Swapping side chains on a minibinder for a phage tail protein

The target is a phage tail protein from Aeromonadaceae: MNVTLNSVLLPDDLVWRDEFEWAPVEQVVTPTLSGALLVEETAKPEGRPLTLSGHCSRAKVQELKVLEAQVARLMTLTLLDGVARTVMWRRPGVVAMPLIEMADPEGGDPYALTLNLTEVTP

The starting design is a 94-residue minibinder: SRRRRLERRESLSRIEYMLLGLVASVDKGRPLDKAMRKLNALKNAMEEFDEKFPDDNSEEFKDMYKEFKEIEPYLNKRERKHDRRGGRGDRRNR

Structure prediction before any mutation:
């Protein structure tokens, strides 16, 4: 099973740092004068963040930067669980830093990579 | 602990991609000084891993270290030849 963002093949060892930091239900609790609680809940239909971090080649960063440059693009993210998710960038969407600073970098050079995405309904 | 497992995974991923970059550089015949910088950075990252996770028995790390040990003497031999070609070993003729 491949990890992909549209047709771009991603490293299969990216970590979804915020996988469990989002709740599908919003809750507001208001104390009342009687001491009872007023509890109001609503579903969140979209907006689940996916902050993916790991490493990749400079060439892969360049591929992702081309994709990042497109305005308002809906994309399909497939992770190792095989679930296809509709996502958009949370900008800046592609954050990359070289692991070894070189004046003349090449496509195979290693970069630390962070992808900032959010799940949306199509 | 969860934090330690995450640090271990991140370190192994970093080492993997540093190794891939070094291999690509060697395969393309990139300048020796740049290949040596990548070799030394990789060596340091592997030493840091060994220090931080001394009882780690990961086949992944062992495989990467084995590949590093195949590349290291090749580059060291080429660095030695480069220095001799530069005339450093025979200054009596000047």
């Amino acid at each position: 099973m491949n990890v992909t963002l549209n047709s771009v093949l991603l490293p299969d060892d990216l970590v979804w740092r915020d996988e469990f930091e989002w709740a599908p239900v919003e809750q507001v609790v208001t104390p009342t004068l009687s001491g009872a609680l007023l509890v109001e809940e609503t579903a969140k239909p979209e907006g689940r963040p996916l902050t993916l971090s790991g490493h990749c080649s400079r060439a892969k960063v360049q591929e992702l930067k081309v994709l990042e440059a497109q305005v308002a693009r809906l994309m399909t993210l497939t992770l190792l669980d095989g679930v296809a998710r509709t996502v958009m960038w949370r900008r800046p969407g592609v954050v990359a830093m070289p692991l070894i600073e070189m004046a003349d970098p090449e496509g195979g050079d290693p970069y630390a990579l962070t992808l900032n995405l959010t799940e949306v309904t199509p | 602990s969860r934090r330690r497992r995450l640090e271990r995974r991140e370190s192994l991923s970093r080492i993997e991609y540093m190794l891939l970059g070094l291999v690509a550089s060697v395969d393309k015949g990139r300048p020796l000084d740049k290949a040596m910088r990548k070799l030394n950075a990789l060596k340091n990252a592997m030493e840091e891993f060994d220090e931080k996770f001394p009882d780690d028995n990961s086949e992944e790390f062992k495989d990467m270290y084995k590949e590093f040990k195949e590349i290291e003497p090749y580059l060291n031999k080429r660095e030695r030849k480069h220095d001799r070609r530069g005339g450093r070993g025979d200054r009596r003729n000047r």

All structures and outcomes here are computed, and none has been confirmed by experiment.

1. What R9Q+E10Y+S13N does is sharply reduce predicted binding. In the binder's first helix, Glu10 and Ser13 both hydrogen-bond to target His55, and Ser13 also bonds to target Asp13. Tyr10 only rests against the histidine, while Asn13 hardly reaches either partner. Position 9 makes no lasting contact before or after. The lost bonds are a likely cost, and the starting sequence remains the working design.

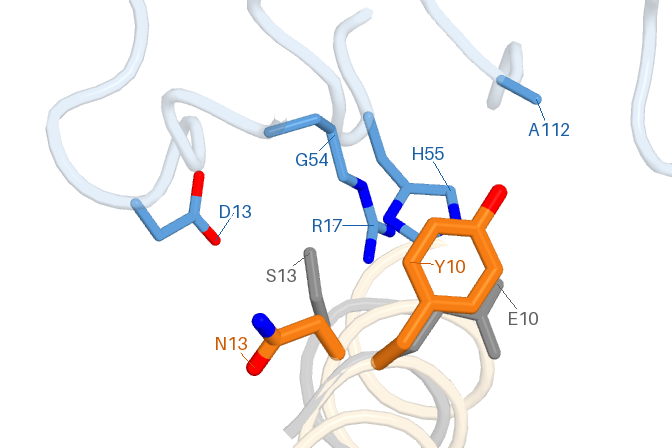
E10Y and S13N near target Asp13 and His55, with old side chains in gray, new ones in orange and target residues in blue. Here and below, any dashes link polar atoms that lie close in one sampled model; the discussion ignores those that don't recur across predictions.

2. Once E10N+R14L is introduced, the modelled binder becomes weaker. The shorter Asn10 only grazes target His55, losing the hydrogen bond. Leu14 lies against target His55 and Leu99 as the arginine did, but without its charge, and binder Met18 shifts from target Ile100 to Leu99. Either swap could be responsible, and neither is kept.

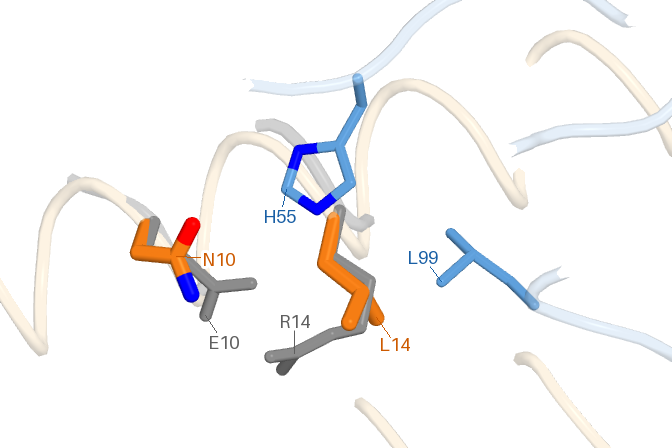
R14L and E10N beside target His55 and Leu99.

3. The binder with R14K+E16K is predicted to outbind the working design. Binder Glu16 sat close to target Asp13, like charge against like. Lys16 only brushes target Asp12 and Asp13, so relief of repulsion may be the benefit. Lys14 keeps target His55 but lets go of Leu99. Binder Glu10 leaves His55 for a salt bridge with target Arg17, and binder Arg9 settles on target Val15. Both swaps are carried forward.

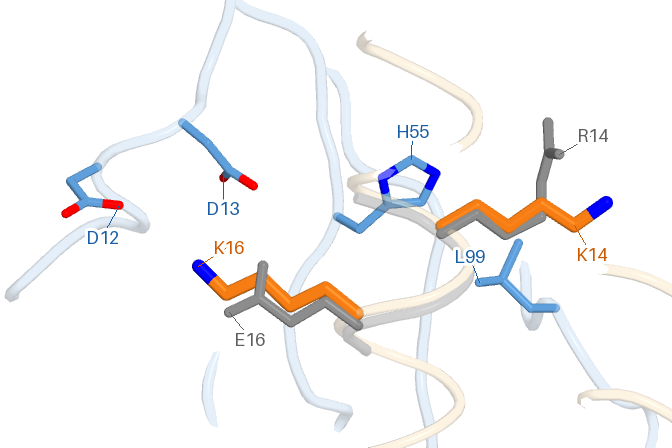
R14K and E16K with target Asp12, Asp13, His55 and Leu99.

4. K14R+G86D is essentially neutral for predicted binding. The restored Arg14 regains target Leu99 and makes a backbone hydrogen bond with target His55, while binder Glu10 returns from target Arg17 to the histidine. Loop position 86 stays clear of the target. Arginine and lysine thus seem interchangeable at 14, which points to E16K as the useful swap in trial 3. The working design is unchanged.

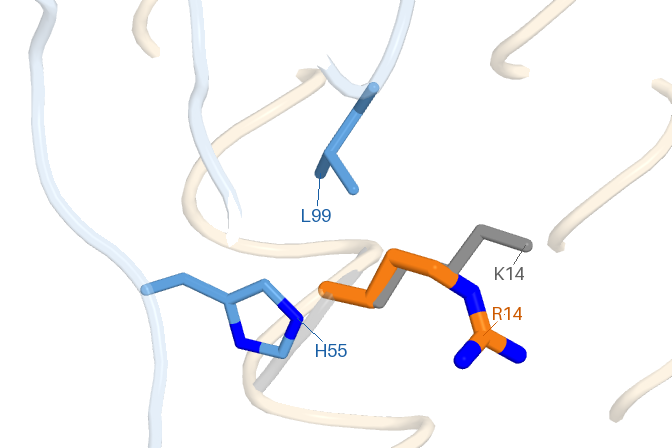
K14R next to target His55 and Leu99.

5. What L6P+E10R+K38E does, basically, is leave predicted binding as it was. Pro6 loses a faint touch on target Val15, and Arg10 gives up the salt bridge to target Arg17. In the second helix, Glu38 stays on target Ile100 and adds Met102, but replaces salt bridges to Glu106 and Asp109 with a like-charge approach to Asp109. Binder Arg30 now pairs with that aspartate, perhaps compensating. Nothing is kept.

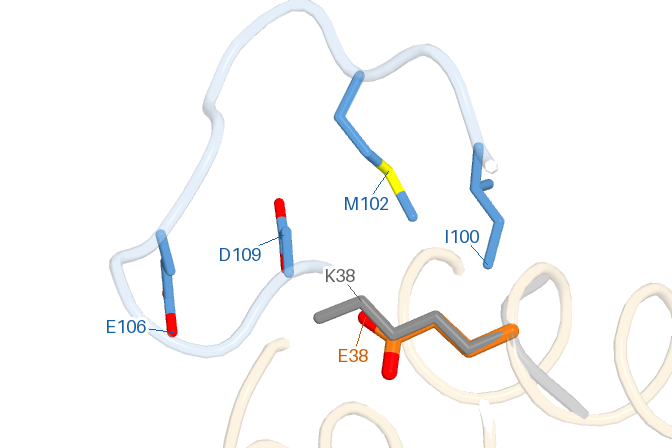
K38E among target Ile100, Met102, Glu106 and Asp109.

6. With R37A+A41V in place, the binder is expected to hold more weakly. Binder Arg37 lay along target Met102 and hydrogen-bonded to the backbone of target Glu101; alanine is too short to do either properly. Val41 still meets target Ile100, but binder Met18 loses that residue. Lost reach at 37 or crowding at 41 could explain the drop, and both swaps are discarded.

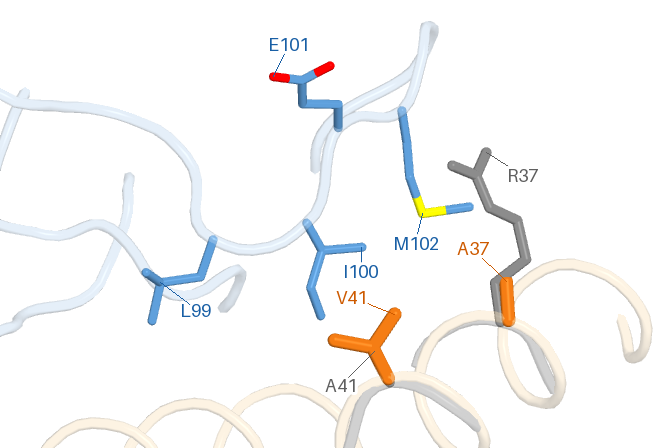
R37A and A41V facing target Ile100, Glu101 and Met102.

7. The binder with R9E+K14F falls far short of the working design in the prediction. Glu9 loses the contact with target Val15 and puts a negative charge near an acidic stretch of the target. Phe14 sits on target Leu99 instead of His55, and binder Ala41 comes off target Ile100. The rigid ring may fit poorly here, though its effect is inseparable from the charge reversal. The pair is dropped.

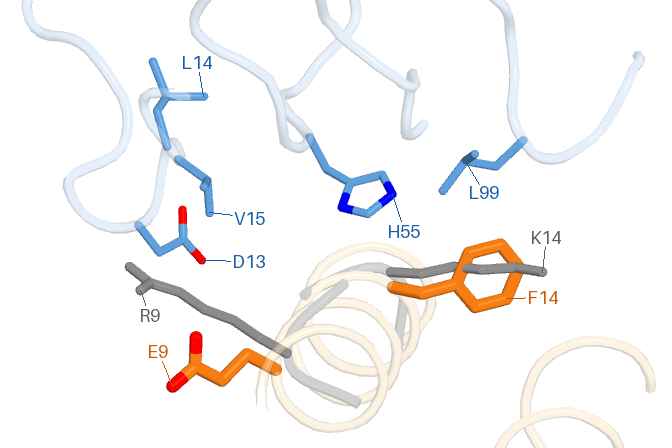
K14F and R9E with target Asp13, Val15, His55 and Leu99.

8. L6Q+E10L+Y17I is favorable for predicted binding. Gln6 makes fuller contact with target Val15. Leu10 trades the salt bridge to target Arg17 for a seat on Val15 and Ser53, while Ile17 keeps the tyrosine's contacts with target His55 and Cys56 and adds Pro110. Closer nonpolar packing plausibly outweighs the loss of two polar links from binder Ser25 and Lys38 to target Glu106. All three swaps join the working design.

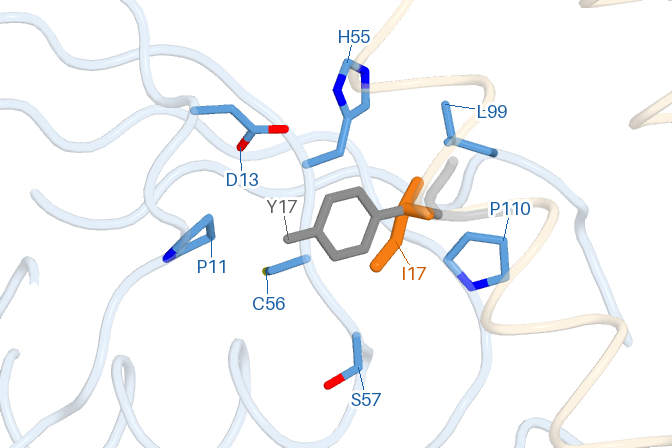
Y17I against target His55, Cys56 and Pro110.

9. What S13T+K16R does is lower predicted binding. Thr13 keeps the hydrogen bond to target Asp13 but loses His55. Binder Lys16 has by now formed a salt bridge with that aspartate, which Arg16 does not reproduce. Binder Leu10 also slips off target Ser53. As in trial 1, a larger residue at 13 accompanies a loss, suggesting a site sized for serine. Neither swap stays.

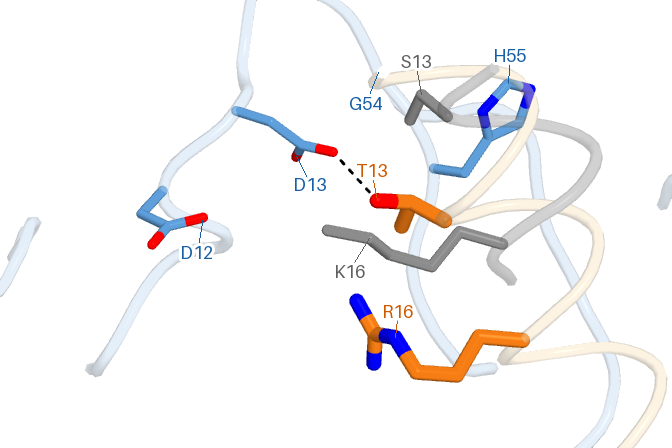
S13T and K16R near target Asp12, Asp13 and His55.

10. Once R2P+K16G+I17E is introduced, the modelled binder is neither tighter nor weaker. Pro2 removes only a glancing contact with target Arg17, and Gly16 gives up the salt bridge to target Asp13. Glu17 retains the isoleucine's three partners and adds a hydrogen bond to the backbone of target Ser57. That bond may offset the loss, or avoiding an acid at 16 may matter more than supplying a base. The working design stands.

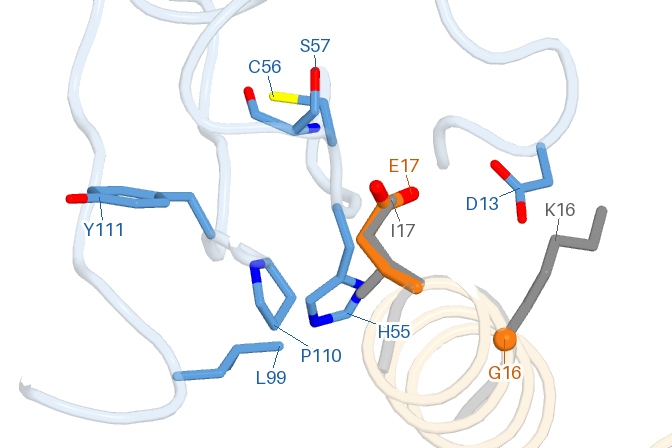
I17E and K16G with target Asp13, His55, Cys56, Ser57 and Pro110.

11. The binder with R2W+K34N+K38Y is predicted to match the working design. Trp2 reaches target Phe20. Asn34 stays on target Met102 but has only a hydrogen bond to Asp104 in place of a salt bridge. Tyr38 spreads across target Ile100, Met102 and Pro110 and hydrogen-bonds to Asp109, while binder Met18 loses Ile100 and Pro110. Gains and losses appear to cancel, and the swaps are set aside.

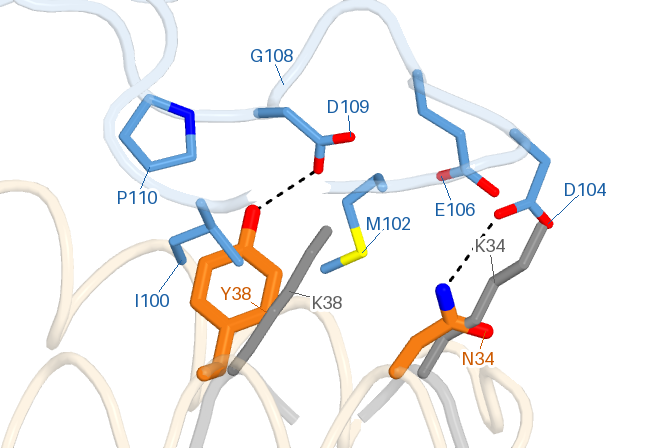
K38Y and K34N among target Ile100, Met102, Asp104, Asp109 and Pro110.

12. M18L+R30K is about neutral for computed binding. Leu18 covers the same nonpolar patch as the methionine, formed by target Leu99, Ile100 and Pro110. In the binder loop, Lys30 preserves the salt bridge to target Glu106. Each swap keeps both chemistry and partners, which likely explains the tie. Neither is adopted.

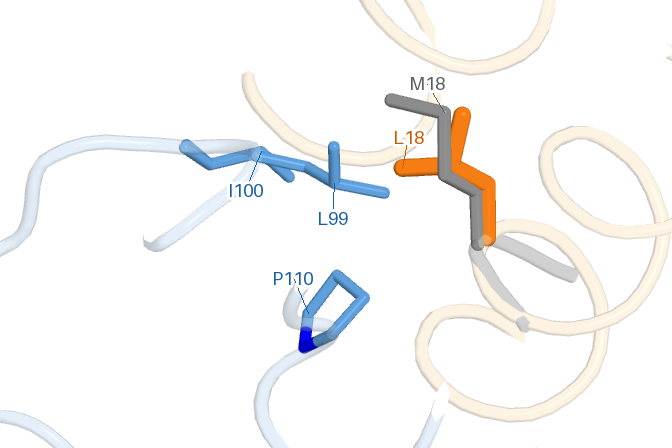
M18L on target Leu99, Ile100 and Pro110.

13. What I17F+R30L does, basically, is leave expected binding where it was. Phe17 holds target His55 and Cys56 but touches Pro11 in place of Pro110, much like the original tyrosine. Leu30 still lies against target Glu106, without a salt bridge. Position 17 seems to accept varied shapes, and the charge at 30 looks dispensable here. The working design keeps Ile17 and Arg30.

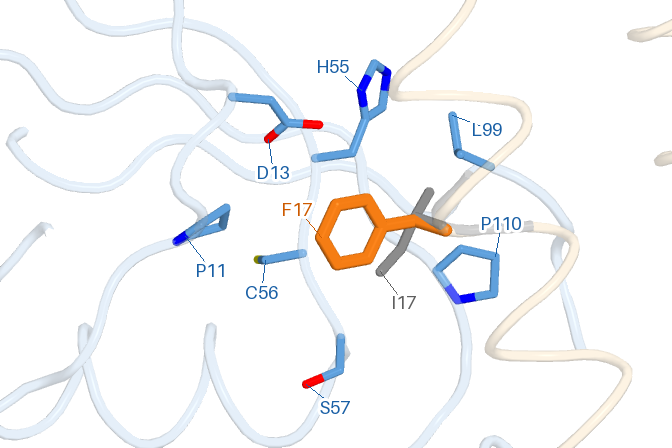
I17F with target Pro11, His55, Cys56 and Pro110.

14. After Q6M+K34Y, the binder is predicted to be about as tight as before. Met6 extends from target Val15 to Arg17. Tyr34 stays on target Met102 but cannot form the lysine's salt bridge with Asp104. Either the extra packing makes up for that bridge or the bridge adds little by itself. These swaps are not retained.

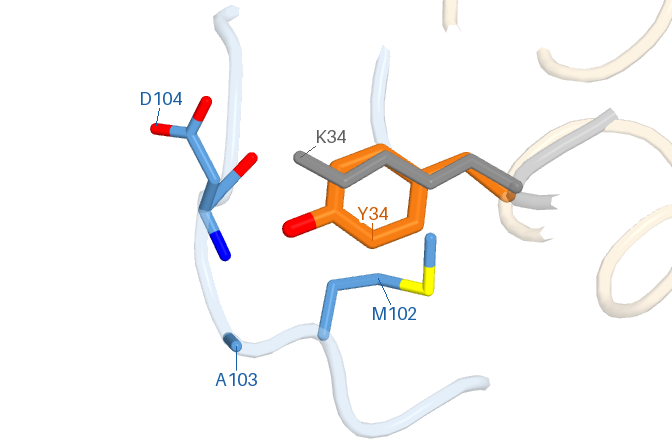
K34Y beside target Met102 and Asp104.

15. The binder with K14I+R37L+K38V underperforms the working design in the model. Three long, charged side chains become shorter, nonpolar ones. Ile14 loses target Leu99 and the backbone hydrogen bond with His55, Leu37 loses the bond to target Glu101, and Val38 keeps only target Ile100. Binder Gln6 and Leu10 also lift off target Val15. Binder Arg30 picks up target Asp109, apparently too little in return, and all three swaps are dropped.

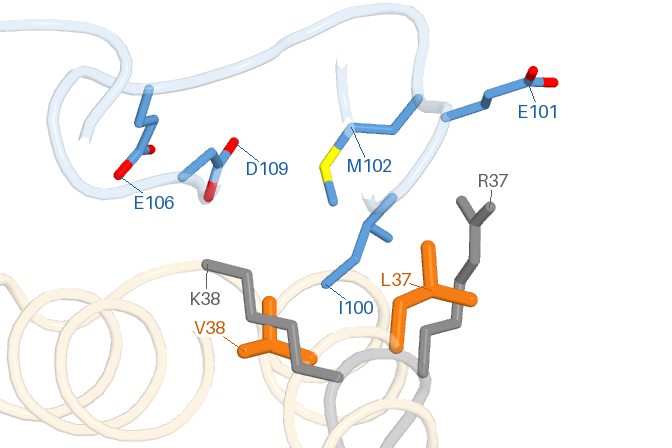
K38V and R37L facing target Ile100, Glu101, Met102 and Asp109.

16. K34R+R37K+K38Y is favorable for modelled binding. Where the lysine paired only with target Asp104, Arg34 forms salt bridges with Asp104, Glu106 and Asp109 and bonds to the Asp104 backbone. Lys37 stays on target Met102 but loses the Glu101 bond. Tyr38 covers target Ile100, Met102 and Pro110 and hydrogen-bonds to Asp109. It made those contacts in trial 11 without a net gain, so Arg34's broad guanidinium group may be the difference, though no variant isolates it. All three are carried forward.

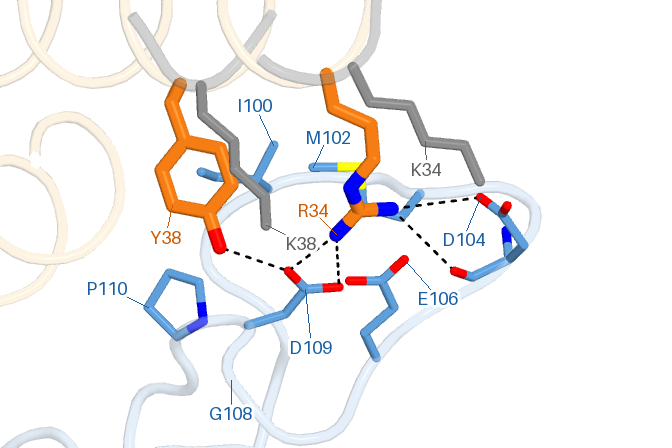
K34R and K38Y with target Ile100, Met102, Asp104, Glu106, Asp109 and Pro110.

17. What R9I+R30K does is leave predicted binding roughly unchanged. Ile9 keeps the contact with target Val15 but loses the arginine's hydrogen bond to the backbone of target Leu14. Lys30 again maintains the salt bridge to target Glu106, while binder Arg2 loses one to target Glu21. Neither lost link seems essential, and the working design stays as it is.

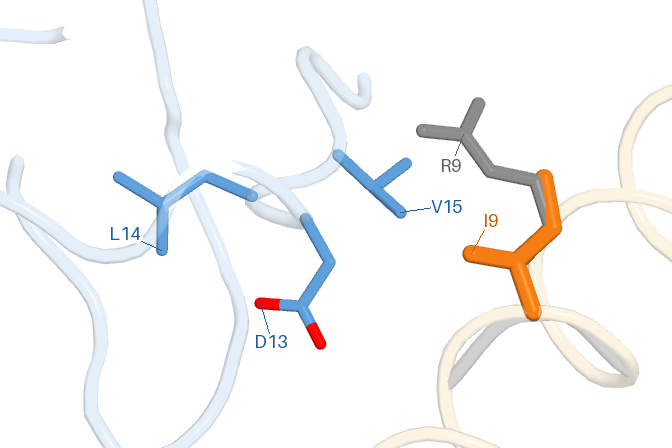
R9I near target Asp13, Leu14 and Val15.

18. Once R9K+R30L+Y38F is introduced, the binder is predicted to be weaker. Phe38 fills the tyrosine's place but lacks the hydroxyl that bonded to target Asp109. Leu30 cannot pair with target Glu106, and binder Arg34 loses its bridge to that residue too. Lys9 touches target Asp13 and Val15 but misses the Leu14 backbone. Since Leu30 was tolerated earlier, the combined thinning of polar contacts is a plausible cause. None is kept.

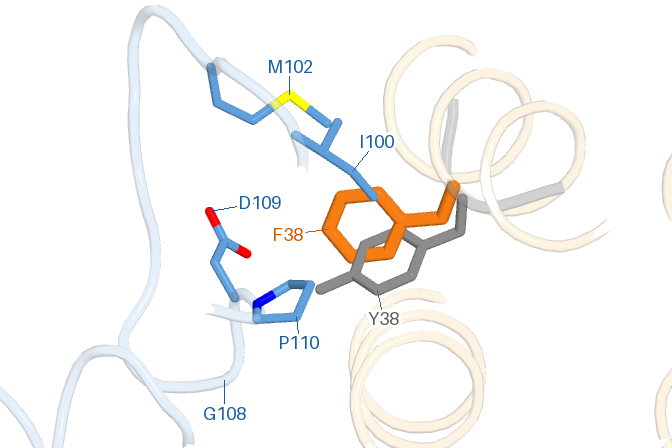
Y38F among target Ile100, Met102, Asp109 and Pro110.

19. The binder with Q6L+L10R is computed to bind far more weakly than the working design. Leu6 keeps target Val15 but loses Arg17, including a hydrogen bond to its backbone. Arg10 abandons target Val15 and Ser53 and brings positive charge close to Arg17. Arginine at 10 was tolerated in trial 5, so the damage may come from undoing the snug fit Gln6 and Leu10 have since provided, more than from charge alone. Both swaps are discarded.

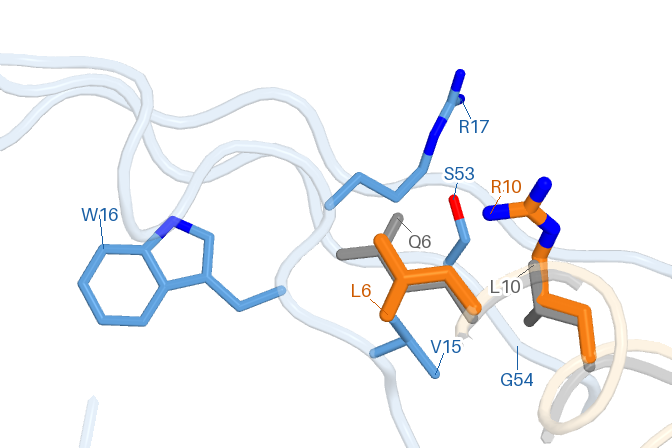
L10R and Q6L with target Val15, Arg17 and Ser53.

The best design overall comes from trial 16 and carries L6Q+E10L+R14K+E16K+Y17I+K34R+R37K+K38Y. It is predicted to bind far better than the starting design, with a confidently modelled interface.

Its sequence is: SRRRRQERRLSLSKIKIMLLGLVASVDKGRPLDRAMKYLNALKNAMEEFDEKFPDDNSEEFKDMYKEFKEIEPYLNKRERKHDRRGGRGDRRNR

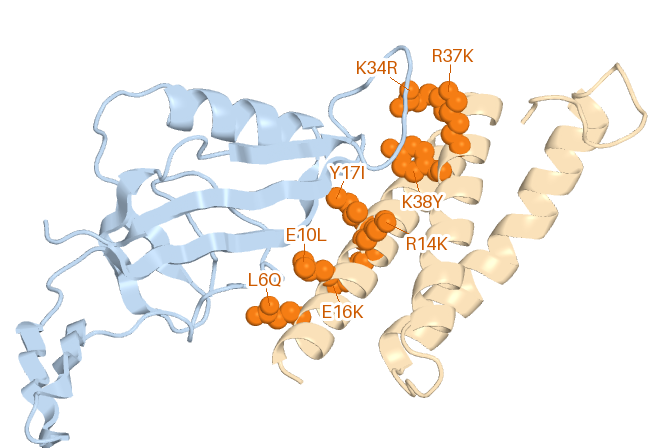
The whole final complex, with the target in pale blue, the binder in pale orange and the side chains that differ from the start as orange spheres.

For this target, the predictions favor two helices that combine nonpolar packing with well-placed polar groups, although the role of each position is inferred from grouped swaps. On the binder's first helix, they favor Gln6 and Leu10 over target Val15, a small Ser13 bonding to target Asp13 and His55, and lysine or arginine at 14. Binder position 17 accepts several side chains that cover target His55 and Cys56, while methionine or leucine at 18 suits target Leu99 and Ile100.

On the second helix, the predictions favor Arg34 among target Asp104, Glu106 and Asp109, and a long basic residue at 37 along target Met102. They also favor Tyr38, with its ring on the nonpolar patch and its hydroxyl on target Asp109, and a small Ala41 against target Ile100. The changes to avoid in the binder, judging by the weaker models, are acids at 9 or 16, larger residues at 13, nonpolar residues at 14 or 37, and arginine in place of a well-seated Leu10.